# Designing a minibinder against a Methanohalophilus acyltransferase

Target, an acyltransferase from Methanohalophilus: MRGVNIGNNVYVGYDVVFDRIHPELITVGDYSEIGDKCIISAHSRGTLTTRHAYPRKMEPIEIGSGVSITPGCIIIQGVTIGNDSIIGVGSVVSRDIPPNSLAMGYPARVIKKIGKEEQDKES

Starting binder: HSPPPSASEKAERKHLEAQIEFLIDEIIEIHEQMYDIQYEMYYGPLDPEEQERLERRFRRLRRKANRLIDELDELEREA

Modelled complex:
């Protein structure tokens, strides 16, 4: 993943596509997992027929620590995914996801908060 | 100092929360079915006809999940 800012102990599945034009705009925090065939694009580019409706954008993507992105997801430019969140299969993430959240859909939306208080008290 | 909710208001809130929980469970179940189908489409040795049937089923489930998520958003605004 040349040029992508990847933390420690990150799992990246097969056939994951990171933005080849601006990989430096992508950050993945420690202990995160990116499932197979995800597309993580810090830019958008319209075709000749769509540029007037979908202008080009280049905005950083920040994937936090302990994030689980399941297979087949698309993460678009300018998205921040907070720590310890889970993105459901085949989701298109076009808006920020807060930490400790399960999000899914097309476009992805928060379904529920993940039980953080139960996780923190087991020592 | 907010006054405590009445017994009727507590019952209504409890019912709404149960509806939200049930809807979330339904959405997650659909997502698990979609995960299984996508796994088959990605890694199964399927002929083109089977592949197309799975793709149609996946899209139907995705549309259903999106409709339920819309309902969830509406219910959560009421809570």
């Amino acid at each position: 993943m040349r040029g992508v800012n990847i933390g420690n102990n990150v799992y990246v599945g097969y056939d994951v596509v990171f933005d080849r034009i601006h990989p430096e705009l992508i950050t993945v925090g420690d202990y995160s997992e990116i499932g197979d065939k995800c597309i993580i694009s810090a830019h958008s580019r319209g075709t000749l027929t769509t540029r007037h409706a979908y202008p080009r954008k280049m905005e950083p993507i920040e994937i936090g620590s302990g994030v689980s992105i399941t297979p087949g997801c698309i993460i678009i430019q300018g998205v921040t995914i907070g720590n310890d969140s889970i993105i459901g299969v085949g989701s298109v993430v076009s808006r920020d996801i807060p930490p400790n959240s399960l999000a899914m859909g097309y476009p992805a939306r928060v379904i529920k908060k993940i039980g953080k208080e139960e996780q923190d008290k087991e020592s | 100092h907010s006054p405590p909710p009445s017994a009727s208001e507590k019952a209504e809130r409890k019912h709404l929360e149960a509806q939200i929980e049930f809807l979330i469970d339904e959405i997650i179940e659909i997502h698990e079915q979609m995960y299984d189908i996508q796994y088959e489409m990605y890694y199964g040795p399927l002929d083109p006809e089977e592949q197309e049937r799975l793709e149609r089923r996946f899209r139907r489930l995705r549309r259903k999940a999106n409709r339920l998520i819309d309902e969830l958003d509406e219910l959560e605004r009421e809570a």

All structures and binding effects here are computed predictions, not measurements, and may be mistaken.

## Variant 1

Problem: What does H to V at position 31, in the binder's first helix, do?

Solution: The variant ranks lower. H31 rests against the target's M104, whereas with valine the binder has no reliably modelled placement. A short, branched, nonpolar side chain may fit this site poorly. The starting design remains the incumbent.

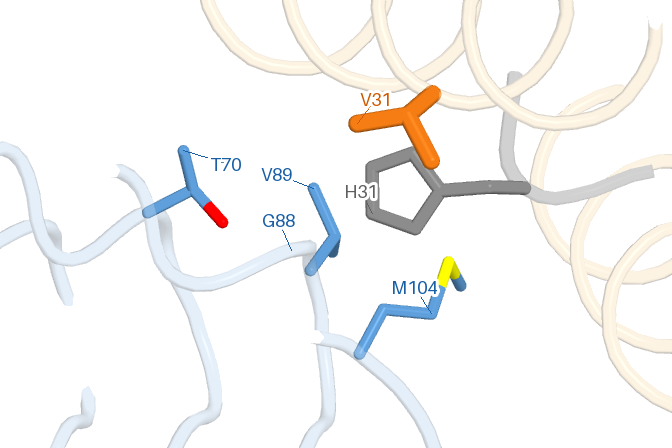
H to V at position 31 near target T70, G88, V89 and M104, with the old side chain gray, the new one orange and target residues blue. Only one of the repeated predictions is pictured each time, with dashes for its possible hydrogen bonds; the text follows the consensus of the predictions, so the two can differ.

## Variant 2

Problem: How does R to V at position 62, in the second helix, fare?

Solution: It ranks worse and is dropped. R62 only grazes the target's Y106, yet without it the modelled complex becomes uncertain. So faint a contact does not explain the result.

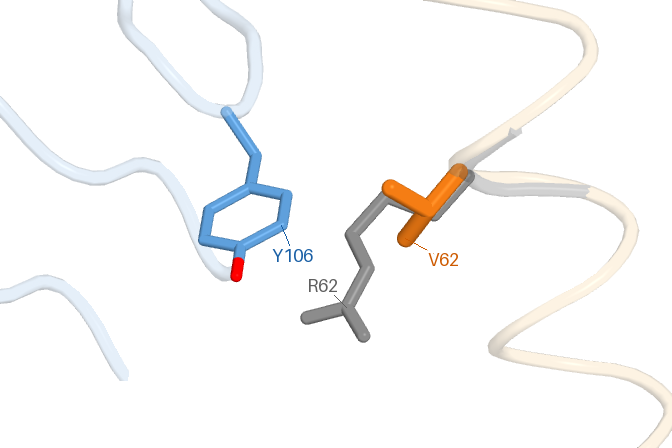
R to V at position 62, overlaid on the earlier design's pose, near target Y106.

## Variant 3

Problem: What follows from E to R at position 76, late in the second helix?

Solution: Computed binding goes up sharply, and this variant becomes the incumbent. E76 has no lasting contact, but R76 hydrogen-bonds to the backbone of the target's strand residues V110 and I111. Arginine is long and can donate to backbone carbonyls, which a charged glutamate cannot. The binder also gains hydrogen bonds from R62 to the target's G90 backbone and from N66 to the target's R109, suggesting that the whole helix seats better.

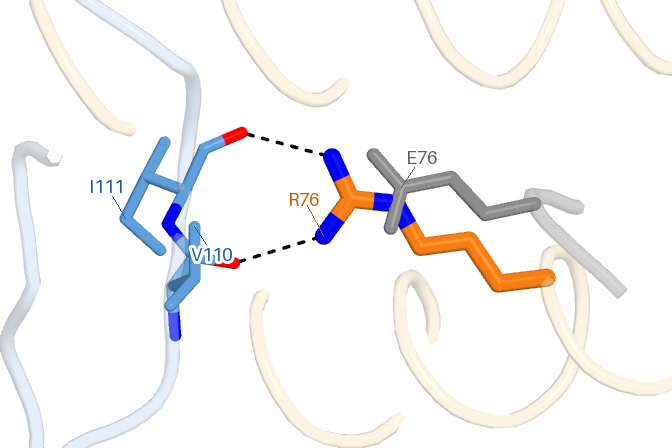
E to R at position 76 beside target V110 and I111.

## Variant 4

Problem: Does Y to F at position 35, in the first helix, matter?

Solution: Predicted affinity falls, so Y35 stays. Tyrosine lies against the target's V89, while phenylalanine only brushes V89 and P71. The binder's Y42 also loses its hold on target P71. The missing hydroxyl may help position the ring, though no hydrogen bond from it is evident.

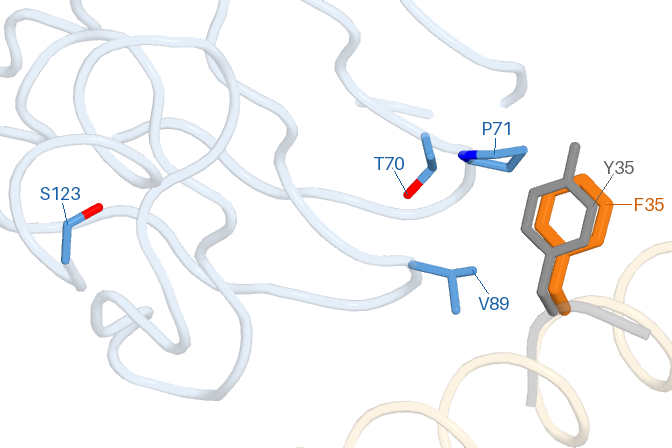
Y to F at position 35 near target T70, P71 and V89.

## Variant 5

Problem: What happens with Y to D at position 42, near the end of the first helix?

Solution: The variant ranks below the incumbent. Y42 leans on the target's K37 and P71. Aspartate gives up that packing and puts a negative charge near the target's D36, so lost surface and repulsion probably both count against it.

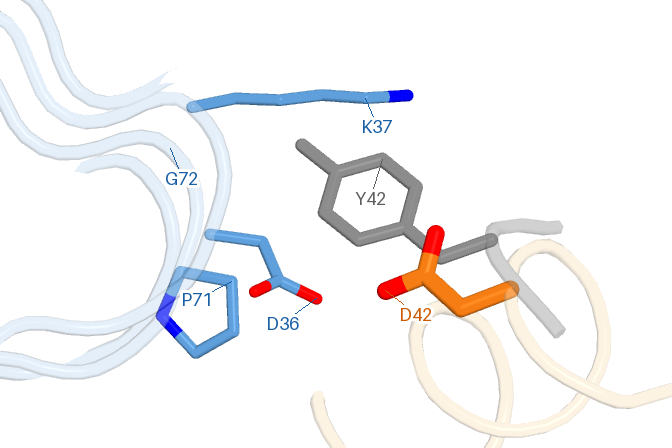
Y to D at position 42 near target D36, K37 and P71.

## Variant 6

Problem: And what of Y to W at position 42?

Solution: The ranking is about level, and Y42 is retained. Tryptophan keeps the contacts with target K37 and P71 and extends to D36. The binder's Y35 gains target T70 and P71, while its Q38 loses target V89. A larger ring seems to fit, but redistributes the packing without net benefit.

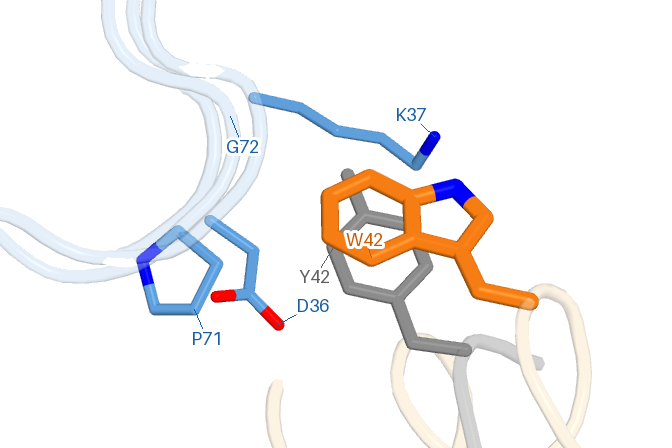
Y to W at position 42 near target D36, K37 and P71.

## Variant 7

Problem: What comes of combining H to N at position 31, P to K at position 45 and A to V at position 65?

Solution: Predicted affinity rises, and all three substitutions enter the new incumbent. Like H31 in the previous incumbent, N31 touches target G88 and M104 and hydrogen-bonds to the V89 backbone, though it no longer nestles against V89. In the second helix, V65 presses on target M104, which alanine hardly reaches. Position 45, in the binder's loop, makes no persistent contact either way. The binder's Y35 also gains target T70 and P71. Fuller hydrophobic packing is a plausible cause, but no single substitution can be credited.

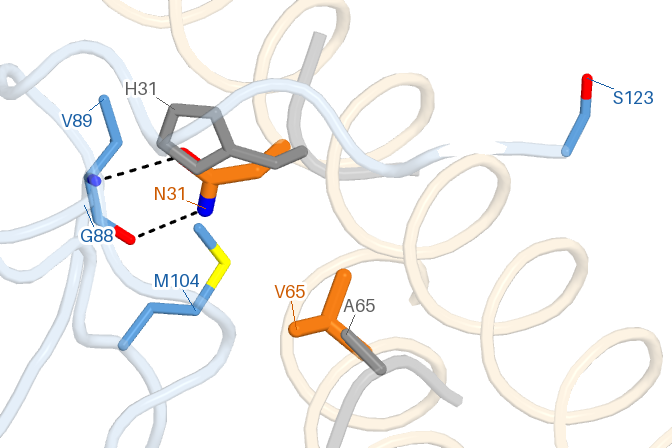
H to N at position 31 and A to V at position 65 near target G88, V89 and M104.

## Variant 8

Problem: How do I to V at position 24, Y to F at position 43 and R to N at position 76 perform together?

Solution: Computed binding goes down, and none is kept. In the first helix, position 24 shifts from target I111 to K112, and F43 meets target Y14 but lacks the hydroxyl that bonds to D36. N76 loses the bonds to the target's V110 and I111 backbone, probably for want of reach. Any of these could contribute.

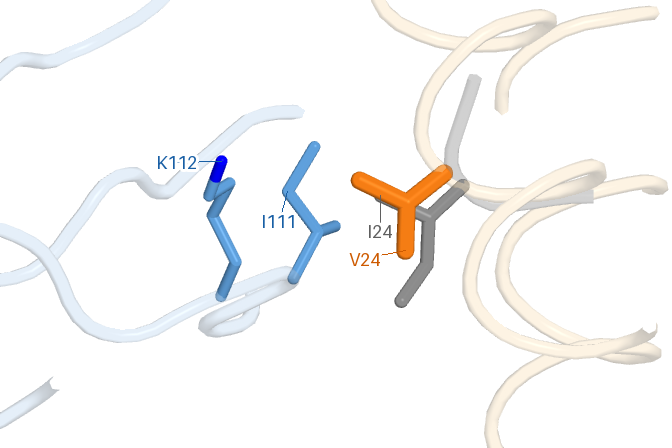
I to V at position 24 near target I111 and K112.

## Variant 9

Problem: What is the effect of R to A at position 59, in the second helix?

Solution: Predicted affinity is essentially unchanged, and the incumbent stands. Neither side chain engages the target consistently, which likely explains the indifference.

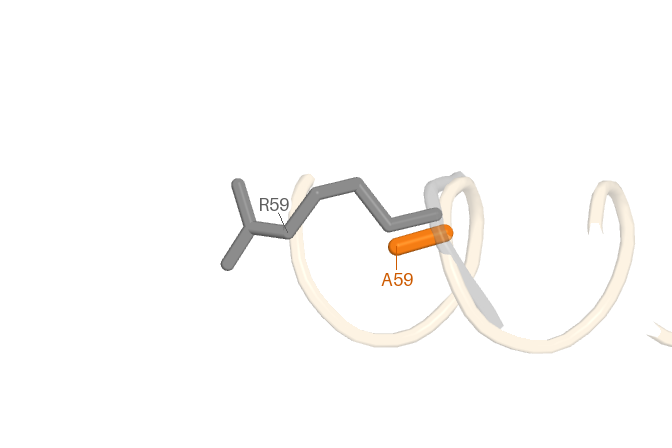
R to A at position 59, with no target residue near enough to be drawn.

## Variant 10

Problem: Where do N to Q at position 31, Q to R at position 38 and R to S at position 76 leave the design?

Solution: It ranks far lower, with no dependable docking arrangement. In the incumbent, N31 and R76 bond to the target's backbone, and Q38, in the first helix, sits against target P71. Glutamine may be too long at 31, arginine too bulky at 38, or serine too short at 76. All three are discarded.

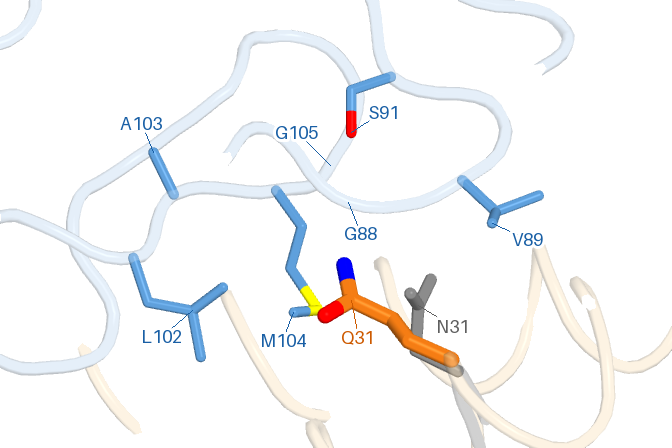
N to Q at position 31, overlaid on the earlier design's pose, near target G88, V89 and M104.

## Variant 11

Problem: What about I to L at position 27, I to D at position 28 and F to M at position 58?

Solution: Computed binding drops steeply, so the incumbent holds. In the first helix, L27 keeps target M104 and adds I111, while D28 trades packing against target L102 for a salt bridge to K112. In the second, M58 loses the contact F58 makes with target V89. The binder's N31, N66 and R76 also lose their links to target G88, R109 and V110, respectively. An exposed salt bridge seems poor compensation for these combined losses.

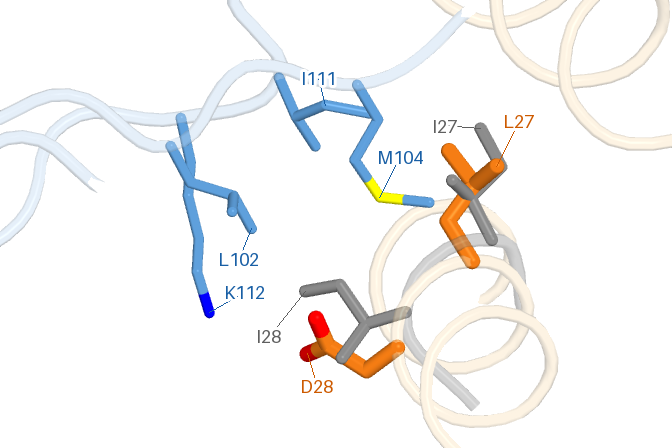
I to L at position 27 and I to D at position 28 near target L102, M104, I111 and K112.

## Variant 12

Problem: Does D to E at position 73, in the second helix, make a difference?

Solution: The two rank about equally, and D73 stays. Both acids form a salt bridge with the target's R109, and the longer glutamate also lies along it. The charge apparently matters more than the length.

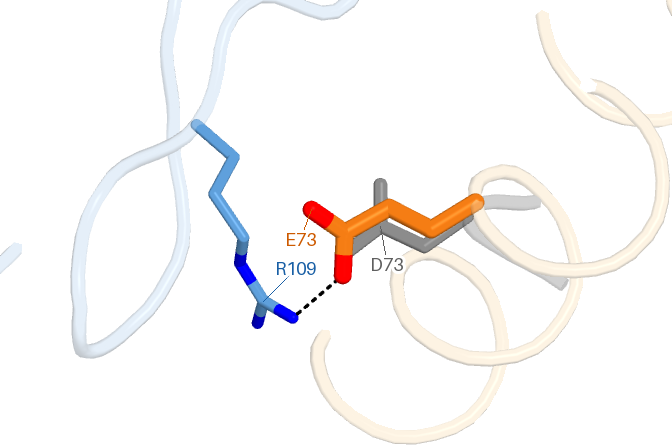
D to E at position 73 beside target R109.

## Variant 13

Problem: How does the design respond to Q to N at position 38?

Solution: Computed binding holds steady, and Q38 is kept. Both amides touch the target's P71, so shortening the side chain seems to cost nothing here.

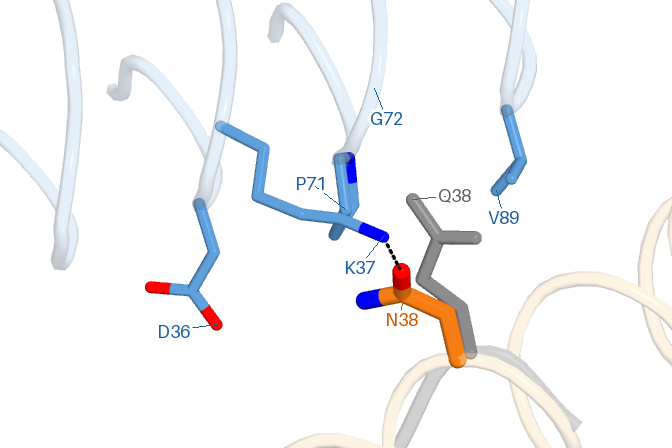
Q to N at position 38 near target K37, P71 and V89.

## Variant 14

Problem: What results from Y to M at position 35, F to M at position 58 and D to N at position 73?

Solution: The variant ranks much worse and is set aside. M35 keeps target V89 but loses T70 and P71, and M58 lets go of V89. Neutral N73 merely skims target R109, with no salt bridge. The binder's N31, V65 and R76 lose target G88, M104 and V110, respectively. Flexible methionines may fill space less well than flat rings, but their effect cannot be separated from that of the lost charge.

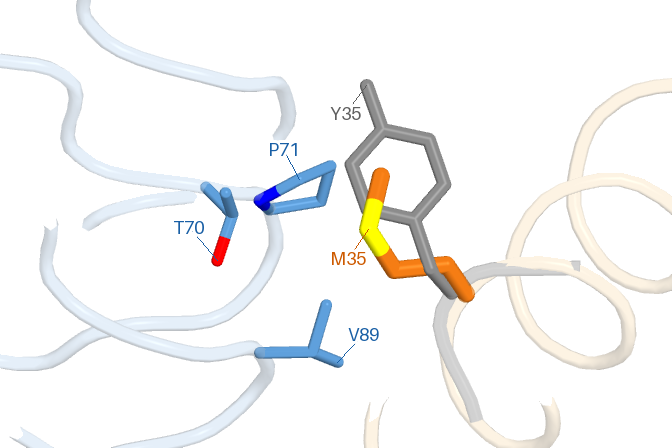
Y to M at position 35 near target T70, P71 and V89.

## Variant 15

Problem: What do Y to I at position 35, R to Y at position 63 and R to W at position 76 do jointly?

Solution: Predicted affinity falls a long way, and the incumbent stays. The variant finds no convincing position on the target. It gives up the ring that covers target T70, P71 and V89, the arginine that bonds to the V110 and I111 backbone, and the second helix's faint touch from R63 to target Y106. The first two look more consequential, though that is an inference.

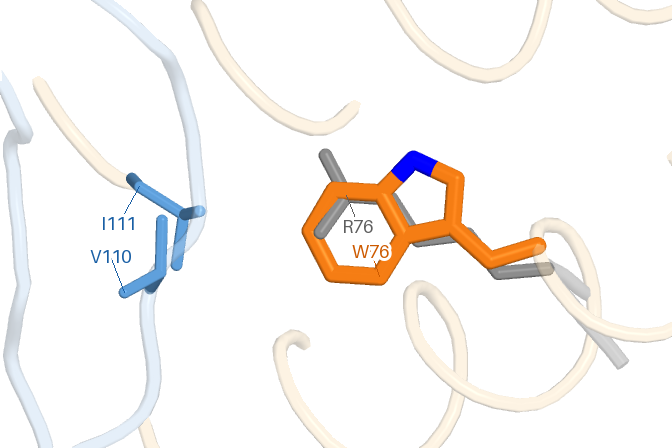
R to W at position 76 near target V110 and I111.

## Variant 16

Problem: How does the second helix take R to L at position 62, N to D at position 66 and L to E at position 72?

Solution: Computed binding goes down heavily, the placement becomes doubtful, and nothing carries forward. In the incumbent, R62 and N66 flank target Y106, with R62 bonding to the G90 backbone and N66 to R109 and the Y106 backbone. L72 covers target I111. Leucine and aspartate lack side-chain hydrogen-bond donors, and glutamate brings charge to a nonpolar contact, so each could do harm.

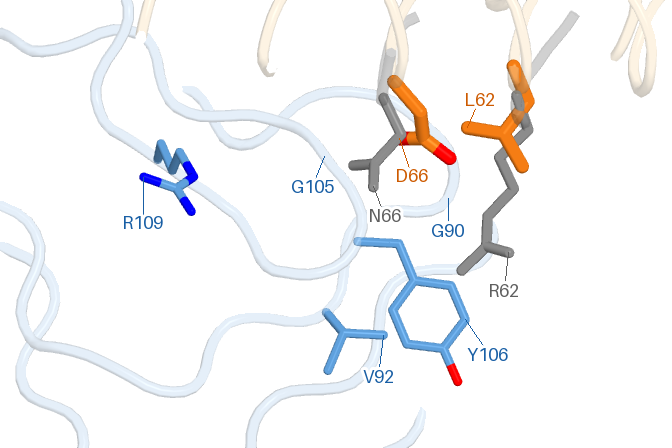
R to L at position 62 and N to D at position 66 near target G90, Y106 and R109.

## Variant 17

Problem: What does Y to H at position 42 change?

Solution: The ranking hardly moves, and Y42 remains. Tyrosine rests on target K37, while histidine only lightly meets Y14, D36 and K37. Close packing therefore seems optional here, which points to charge repulsion as the likelier trouble with aspartate.

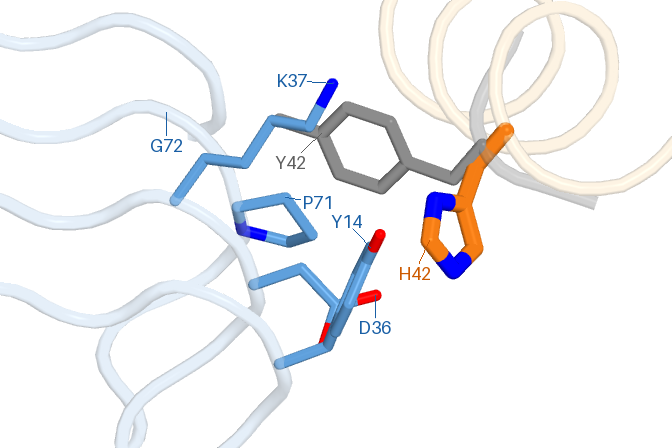
Y to H at position 42 near target Y14, D36 and K37.

## Variant 18

Problem: What is the outcome of L to F at position 72?

Solution: It ranks lower, so L72 stays. Phenylalanine still contacts target I111, but the binder's V65 loses target M104 and its R76 loses the bond to the I111 backbone. The bulkier ring may nudge the helix out of place.

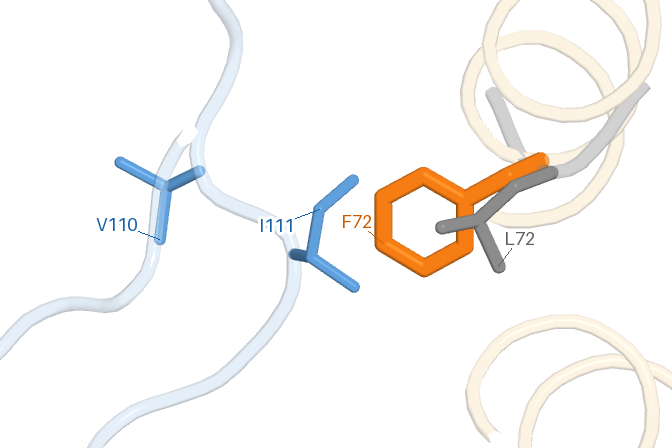
L to F at position 72 near target V110 and I111.

## The resulting design

Variant 7 is the best overall, ranking far higher than the start, with a confidently predicted interface. It carries H to N at position 31, P to K at position 45, A to V at position 65 and E to R at position 76.

Final binder: HSPPPSASEKAERKHLEAQIEFLIDEIIEINEQMYDIQYEMYYGKLDPEEQERLERRFRRLRRKVNRLIDELDELRREA

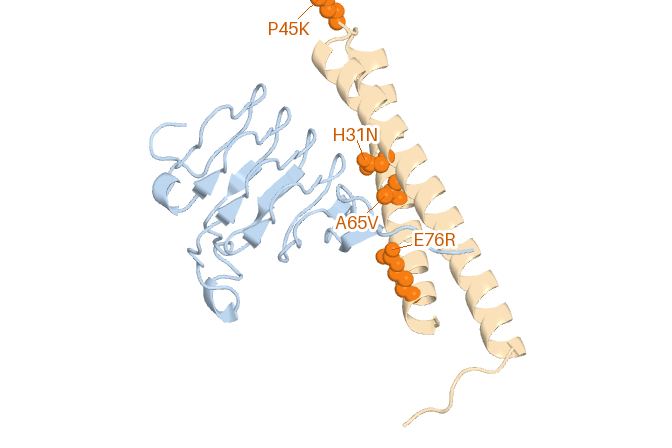
The final complex, with the target pale blue, the binder pale orange and side chains that differ from the start as orange spheres.

## What this target wants

The predictions favor hydrophobic cover for the target's strand residues L102, M104 and I111, supplied by binder I24, I27, I28, V65, I69 and L72. Binder M34, Y35 and F58 gather around the target's loop residue V89, with tyrosine preferred to phenylalanine at 35.

They also favor hydrogen bonds to the target's backbone. Binder R76, reaching V110 and I111, gives the clearest single gain. Asparagine or histidine at 31 bonds to V89, R62 to G90, and N66 to Y106. Among the target's side chains, R109 pairs with acids at binder positions 70 and 73, and D36 with binder Y43.

There is latitude for Q or N at 38, Y, W or H at 42, R or A at 59, and D or E at 73. The predictions disfavor valine at 31 or 62, aspartate at 42 and phenylalanine at 72. Replacing R76 or F58, or neutralizing D73, also looks risky, though those changes appear only in combinations.